The target is a bacterial ArsR family transcriptional regulator.

Target sequence: MMSHEGELYRQHVRLSLLRCLVKAADYSLNDSILCDMLRAVRFSVTRDQVRGELYWLAEQGLLRIETYDTITVAVLTERGQDVAIGTASHPGIKRPSAR

Starting minibinder sequence: SIRRLRRFARNFIHAITEGIALSDETFREIKRFVISSLRRRYGGRNSPAYDLIRELEEIEDDYDDPENRERMARVMERTLEILTA

All structures and outcomes here are computed, not measured, with each effect drawn from comparing how a structure prediction model rates the interfaces.

## Design 1

What do p.His14Trp and p.Ser36Arg do to the starting binder?

Prediction: The modelled interaction gets much stronger, and this design becomes the reference for further substitutions. In helix 1, His14 rests against target Lys23 and Ala24; the larger tryptophan also reaches target Leu29 and Met37, probably burying more hydrophobic surface. In helix 2, Ser36 has no lasting partner, whereas arginine pairs with target Asp69. Either substitution could contribute.

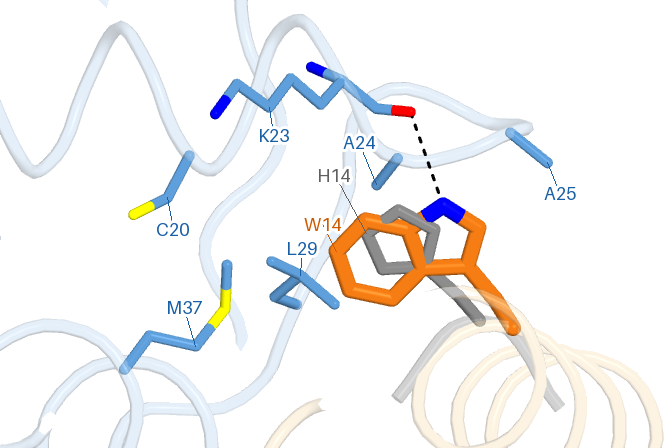
Binder p.His14Trp near target Lys23, Ala24, Leu29 and Met37, with the old side chain gray, the new one orange and target residues blue. Each close-up shows one of several predicted models, with close polar atoms joined by dashes; the discussion ignores those that don't recur across predictions.

## Design 2

How does the binder fare with p.Phe33Gln and p.Arg36Phe?

Prediction: It scores about level with the reference, which stays. Position 33 in helix 2 trades target Tyr68 for Ile71, and position 36 loses its salt bridge to target Asp69. That bridge seems dispensable, although a regained hydrogen bond between binder Glu29 and target Ser32 may compensate.

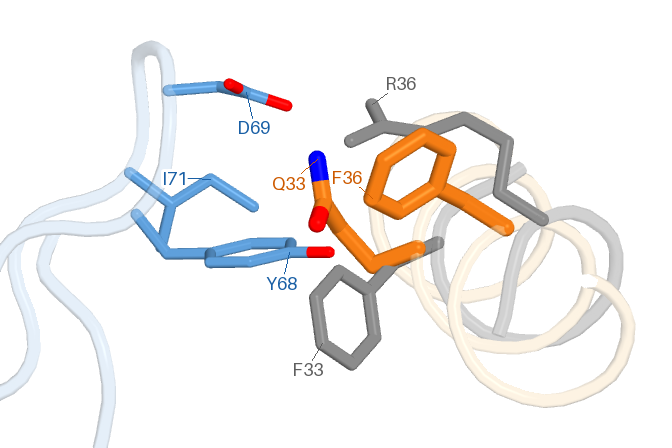
Binder p.Phe33Gln and p.Arg36Phe beside target Tyr68, Asp69 and Ile71.

## Design 3

What follows from p.Leu22Trp and p.Thr26Arg in the binder?

Prediction: The design ranks far worse and is dropped. In the reference, loop residue Leu22 and helix 2 residue Thr26 both touch target Ile33, and Thr26 hydrogen bonds to target Ser32 and Asp36. The larger replacements may not fit, but the model cannot place this binder reliably, so their contacts are unknown.

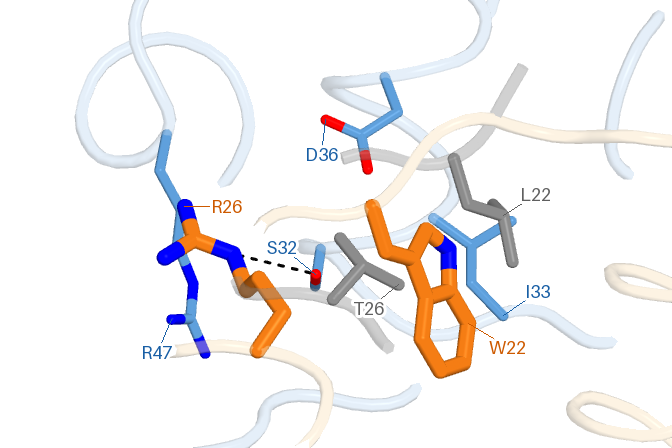
Binder p.Leu22Trp and p.Thr26Arg near target Ser32, Ile33, Asp36 and Arg47.

## Design 4

How does the binder's loop respond to p.Ala21Tyr and p.Leu22Tyr?

Prediction: Predicted affinity decreases sharply, so the reference stands. As before, position 21 only grazes target Asp36 and position 22 lies against target Ile33. The rings gain no partners, and the contacts do not explain so large a drop.

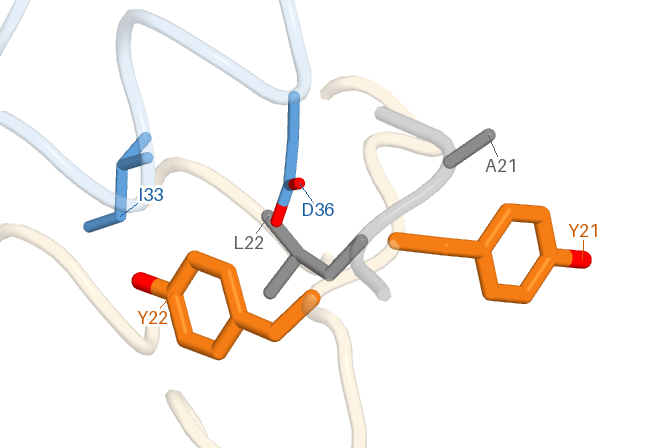
Binder p.Ala21Tyr and p.Leu22Tyr with target Ile33 and Asp36.

## Design 5

Where do p.Arg4Trp and p.Ala21Pro leave the binder?

Prediction: It ranks about the same, and neither substitution is kept. Arg4 in helix 1 touches target Tyr68, while tryptophan also covers target strand residues Glu66, Thr67 and Val73. Proline exchanges alanine's glancing contact with target Asp36 for contact with Ala40. Touching more residues brings no net benefit here.

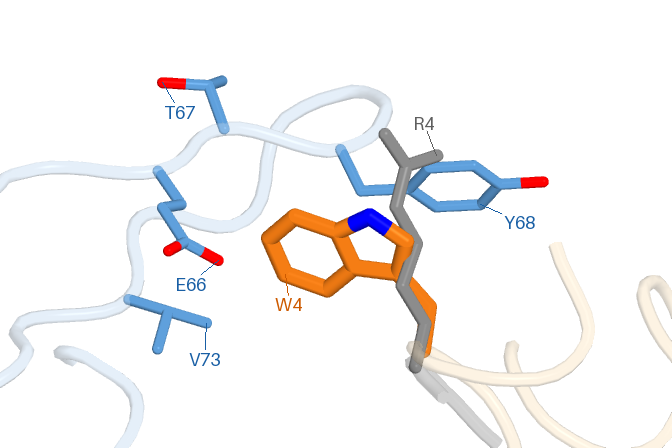
Binder p.Arg4Trp beside target Glu66, Thr67, Tyr68 and Val73.

## Design 6

What happens with p.Thr26Gln and p.Ile30Asn in the binder's helix 2?

Prediction: By the model, this design is much less likely to bind, and it is set aside. Gln26 still hydrogen bonds to target Ser32 but no longer to Asp36. Asn30 bonds to target Asn30 and Ser32. Both positions lose contact with target Ile33, suggesting that the new polar bonds poorly replace that hydrophobic cover.

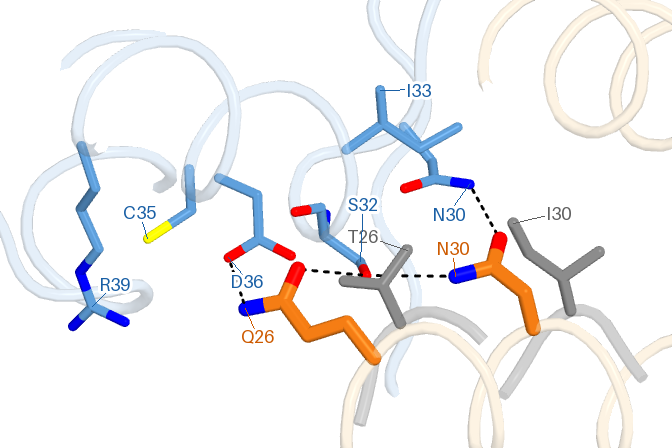
Binder p.Thr26Gln and p.Ile30Asn near target Asn30, Ser32, Ile33 and Asp36.

## Design 7

How does a binder with p.Ile20Phe and p.Arg36Tyr compare?

Prediction: It scores far below the reference and is discarded. Loop position 20 still meets target Met37, but binder Leu22 loses target Ile33, and Tyr36 cannot retain the salt bridge to target Asp69. Since design 2 tolerates losing that bridge, a loop disturbed by phenylalanine is a plausible cause.

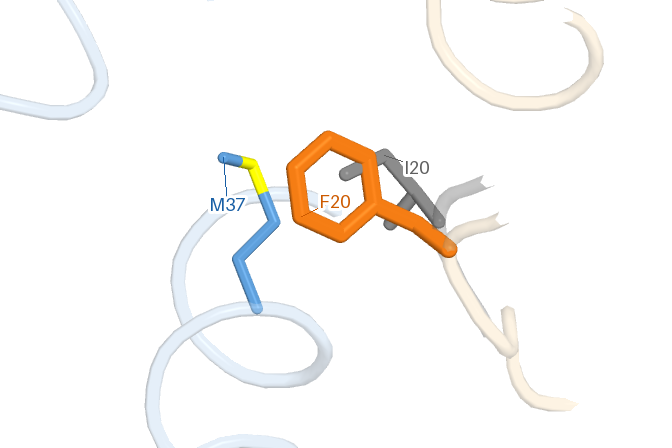
Binder p.Ile20Phe next to target Met37.

## Design 8

What is the effect of p.Arg4Met and p.Asn11Asp in the binder's helix 1?

Prediction: Predicted affinity is essentially unchanged, and the reference stays. Methionine keeps the contact with target Tyr68 and adds Val73. Aspartate loses asparagine's hydrogen bond to the backbone of target Ser28 and only brushes that region. The changes may offset each other, or both may matter little.

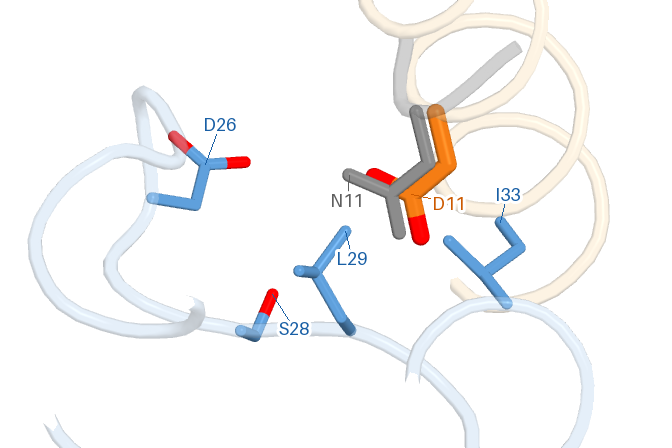
Binder p.Asn11Asp near target Asp26, Ser28, Leu29 and Ile33.

## Design 9

What do p.Trp14Pro and p.Ile30Thr mean for the binder?

Prediction: The modelled interaction gets much weaker, and both are dropped. In the reference, Trp14 covers target Lys23, Ala24, Leu29 and Met37, and Ile30 meets target Ile33. No dependable arrangement emerges for the new complex. Both replacements offer less hydrophobic surface, and proline may also distort helix 1.

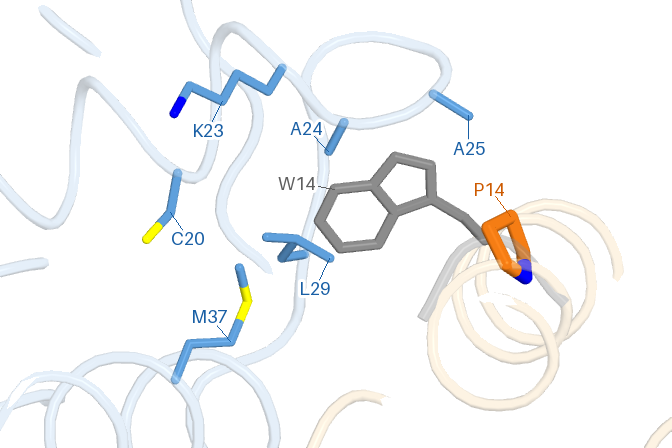
Binder p.Trp14Pro with target Lys23, Ala24, Leu29 and Met37.

## Design 10

Where does the binder rank with p.Glu29Tyr and p.Arg36Leu?

Prediction: It ranks worse, leaving the reference in place. Tyr29 leans on target Ile71 instead of pairing with Arg47, and Leu36 gives up target Asp69 without finding another partner. Removing both salt bridges from helix 2 may cost more than the ring contact returns.

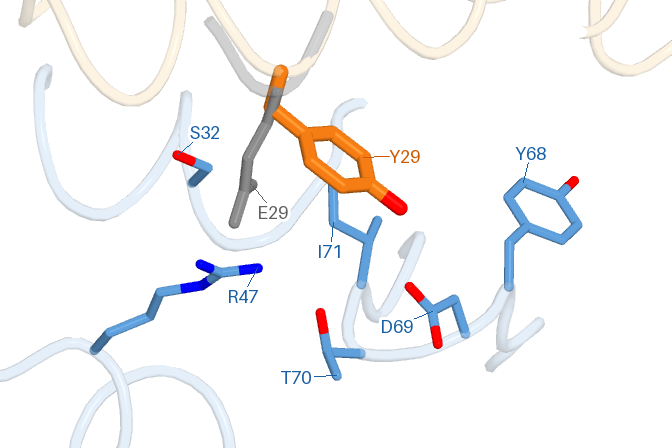
Binder p.Glu29Tyr near target Ser32, Arg47 and Ile71.

## Design 11

How do p.Arg7Glu and p.Ala21Trp affect the binder?

Prediction: The modelled interaction holds steady, and neither is adopted. Position 7 keeps a hydrogen bond to target Ser28 but loses Glu66, Tyr68 and Val73, and now puts negative charge near target Asp26. New salt bridges from binder Arg4 to target Glu66 and binder Arg10 to target Asp26 may compensate. Trp21, like alanine, hardly reaches target Asp36.

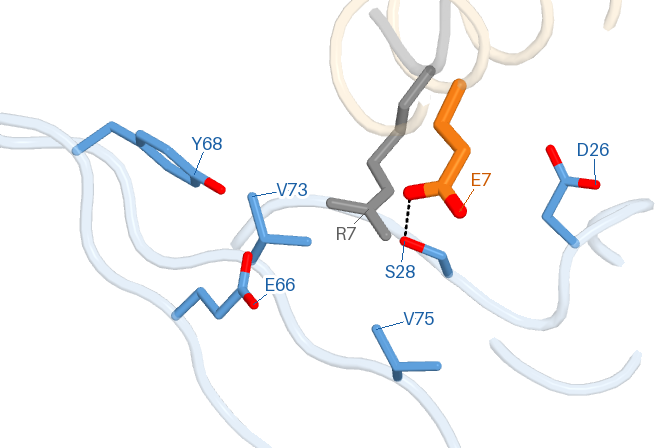
Binder p.Arg7Glu among target Asp26, Ser28, Glu66 and Tyr68.

## Design 12

What results from p.Ile16Val and p.Phe33Ile in the binder?

Prediction: Predicted affinity increases, making this the new reference. Phe33 touches only target Tyr68, whereas isoleucine also meets Asp69 and Ile71. Binder Leu5 gains contact with target Tyr68, and binder Arg4 bonds to the backbone of target Thr67. A branched side chain may fit position 33 better. Position 16 has no lasting target contact before or after, but could act indirectly.

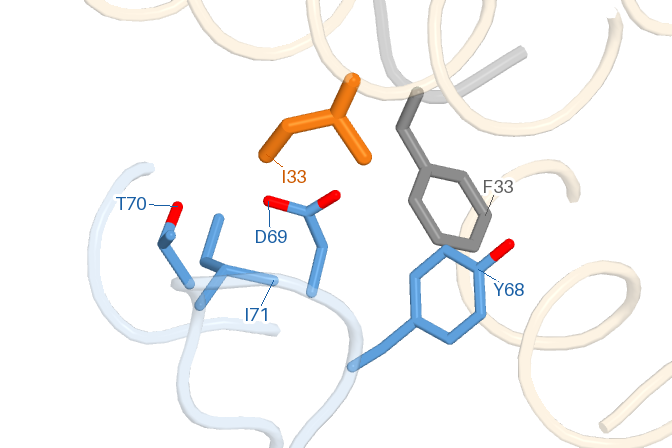
Binder p.Phe33Ile beside target Tyr68, Asp69, Thr70 and Ile71.

## Design 13

How does the binder score with p.Ala21Pro and p.Asp65Asn?

Prediction: It scores roughly even with the reference, which is retained. Pro21 again reaches target Ala40 where alanine skims Asp36, and loop position 65 has no stable target partner in either form. The proline contact appears to add little.

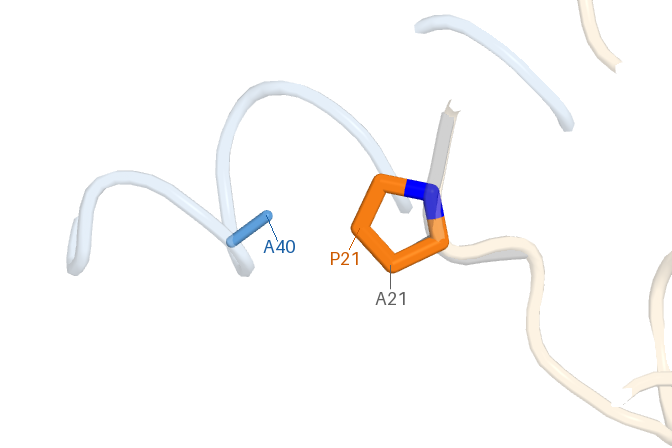
Binder p.Ala21Pro next to target Ala40.

## Design 14

What happens when the binder carries p.Arg4Glu and p.Ile20Phe?

Prediction: Binding becomes less likely, by the model, and the reference stays. Glu4 still touches target Tyr68, but loses the backbone bond to target Thr67 and sits near target Glu66, where like charges probably repel. Phe20 meets target Met37 just as isoleucine does, yet it also appears in design 7, so either substitution could be responsible.

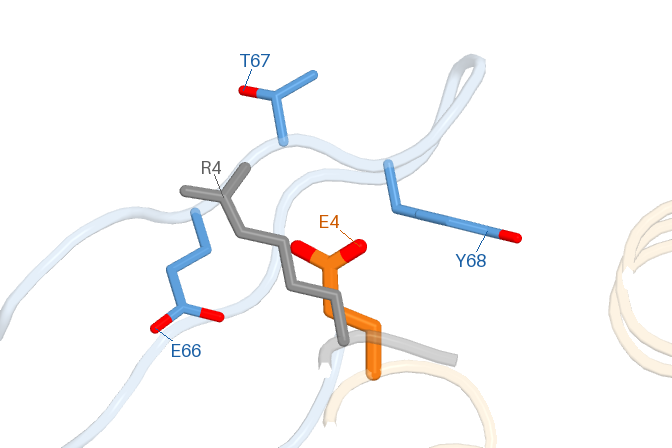
Binder p.Arg4Glu near target Glu66, Thr67 and Tyr68.

## Design 15

What comes of p.Ile33Thr and p.Arg36Asn in the binder's helix 2?

Prediction: The ranking hardly moves, and neither is carried forward. Threonine, branched like isoleucine, retains target Tyr68 and Ile71. Both binder positions lose contact with target Asp69, again suggesting that this partner is optional.

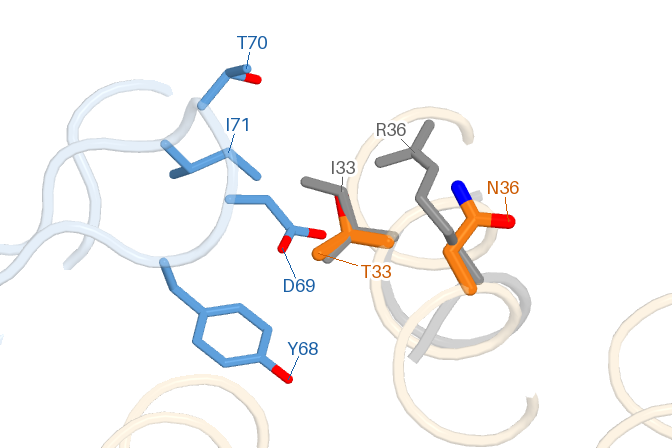
Binder p.Ile33Thr and p.Arg36Asn with target Tyr68, Asp69, Thr70 and Ile71.

## Design 16

How do p.Phe8Leu and p.Asn11Gln play out in the binder's helix 1?

Prediction: This design scores above the reference and replaces it. Leucine preserves phenylalanine's contacts with target Tyr68 and Ile71. Glutamine, like asparagine, bonds to target Ser28 and Asn30 and touches Leu29, but trades the Ser28 backbone bond for packing against that residue. Binder Arg4 gains a salt bridge to target Glu66, and binder Thr26 regains target Ile33. The benefit may reflect a small overall resettling, and neither substitution can take sole credit.

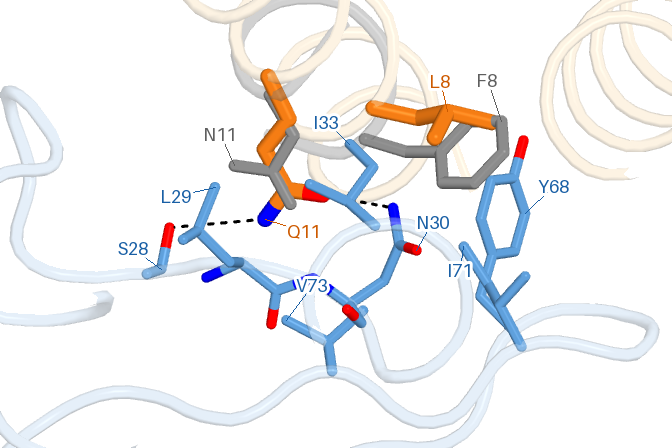
Binder p.Phe8Leu and p.Asn11Gln near target Ser28, Leu29, Asn30, Tyr68 and Ile71.

## Design 17

What do p.Arg3Pro and p.Arg74Ser do to the binder?

Prediction: The model finds it about as likely to bind, so the reference remains. Proline removes Arg3's salt bridge to target Glu66, perhaps affordably because binder Arg4 and Arg7 also pair there. Position 74 in helix 4 has no persistent target contact with either side chain.

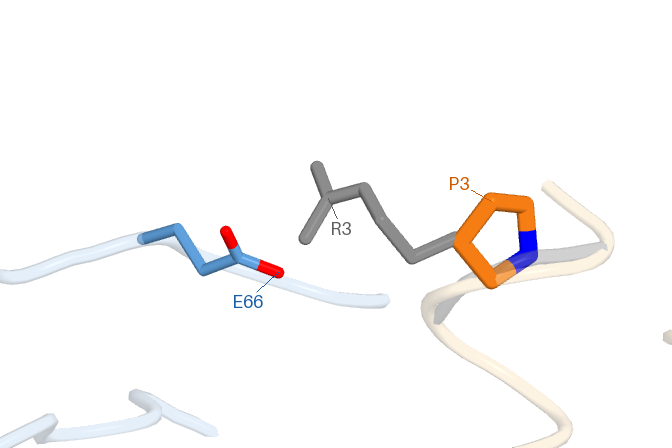
Binder p.Arg3Pro beside target Glu66.

## Design 18

How does the binder respond to p.Arg4Tyr and p.Thr26Gly?

Prediction: Predicted affinity decreases, and both are discarded. Tyr4 lies against target Glu66 and Tyr68 without arginine's salt bridge or its bond to target Thr67. Gly26 loses threonine's hydrogen bonds to target Ser32 and Asp36, and both it and binder Ile30 lose target Ile33. Glycine may also loosen helix 2, though the two substitutions' effects cannot be separated.

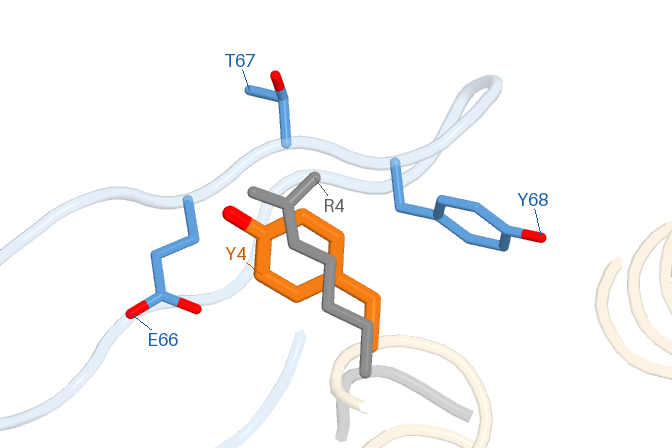
Binder p.Arg4Tyr with target Glu66, Thr67 and Tyr68.

## Design 19

Where does a binder with p.Glu29Met and p.Arg32Leu stand?

Prediction: It ranks alongside the reference, which is kept. Methionine touches target Ser32 and Ile71 but forfeits glutamate's polar bonds to target Ser32, Thr70 and Arg47. Leucine loses arginine's links to target Asp69 and Thr70. These bonds may add little net stability because water competes for them.

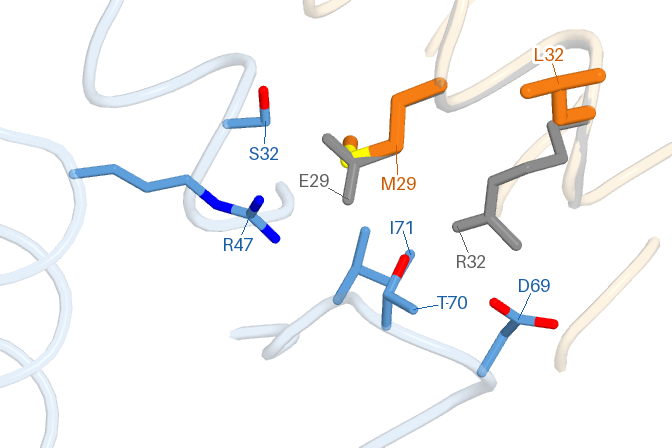
Binder p.Glu29Met and p.Arg32Leu near target Ser32, Arg47, Asp69, Thr70 and Ile71.

## What the predictions favor

Design 16 is the best overall, ranking far better than the start with a confidently predicted interface. It carries p.Phe8Leu, p.Asn11Gln, p.His14Trp, p.Ile16Val, p.Phe33Ile and p.Ser36Arg.

Final sequence: SIRRLRRLARQFIWAVTEGIALSDETFREIKRIVIRSLRRRYGGRNSPAYDLIRELEEIEDDYDDPENRERMARVMERTLEILTA

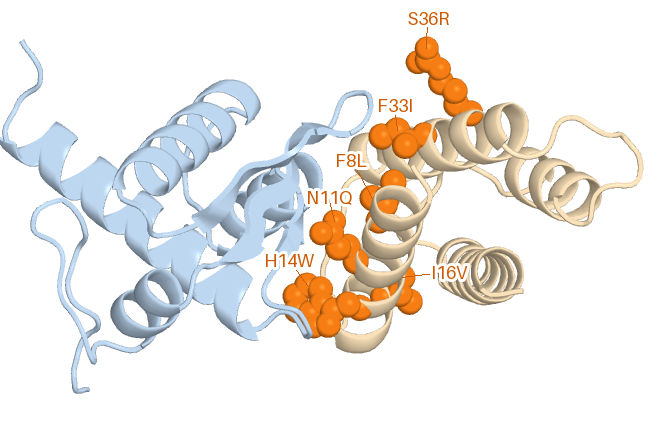
The final complex, with the target pale blue, the binder pale orange and side chains that differ from the start as orange spheres.

Because substitutions come in pairs, preferences at single positions are inferences. The predictions favor hydrophobic cover: binder Trp14 over target Leu29 and Met37, binder Ile20 on target Met37, and binder Leu22 and Ile30 on target Ile33. Target Tyr68 and Ile71 suit leucine at binder position 8 and a compact, branched isoleucine or threonine at 33. The favored polar anchors are binder Thr26, bonding to target Ser32 and Asp36, and binder Gln11, bonding to target Ser28 and Asn30.

Arginines complement target Glu66 and Asp69, although individual salt bridges often appear replaceable. The predictions argue against aromatic residues at binder positions 20 and 22, proline at 14, polar residues at 30 and replacing Thr26, and more tentatively against glutamate at 4 and tyrosine at 29.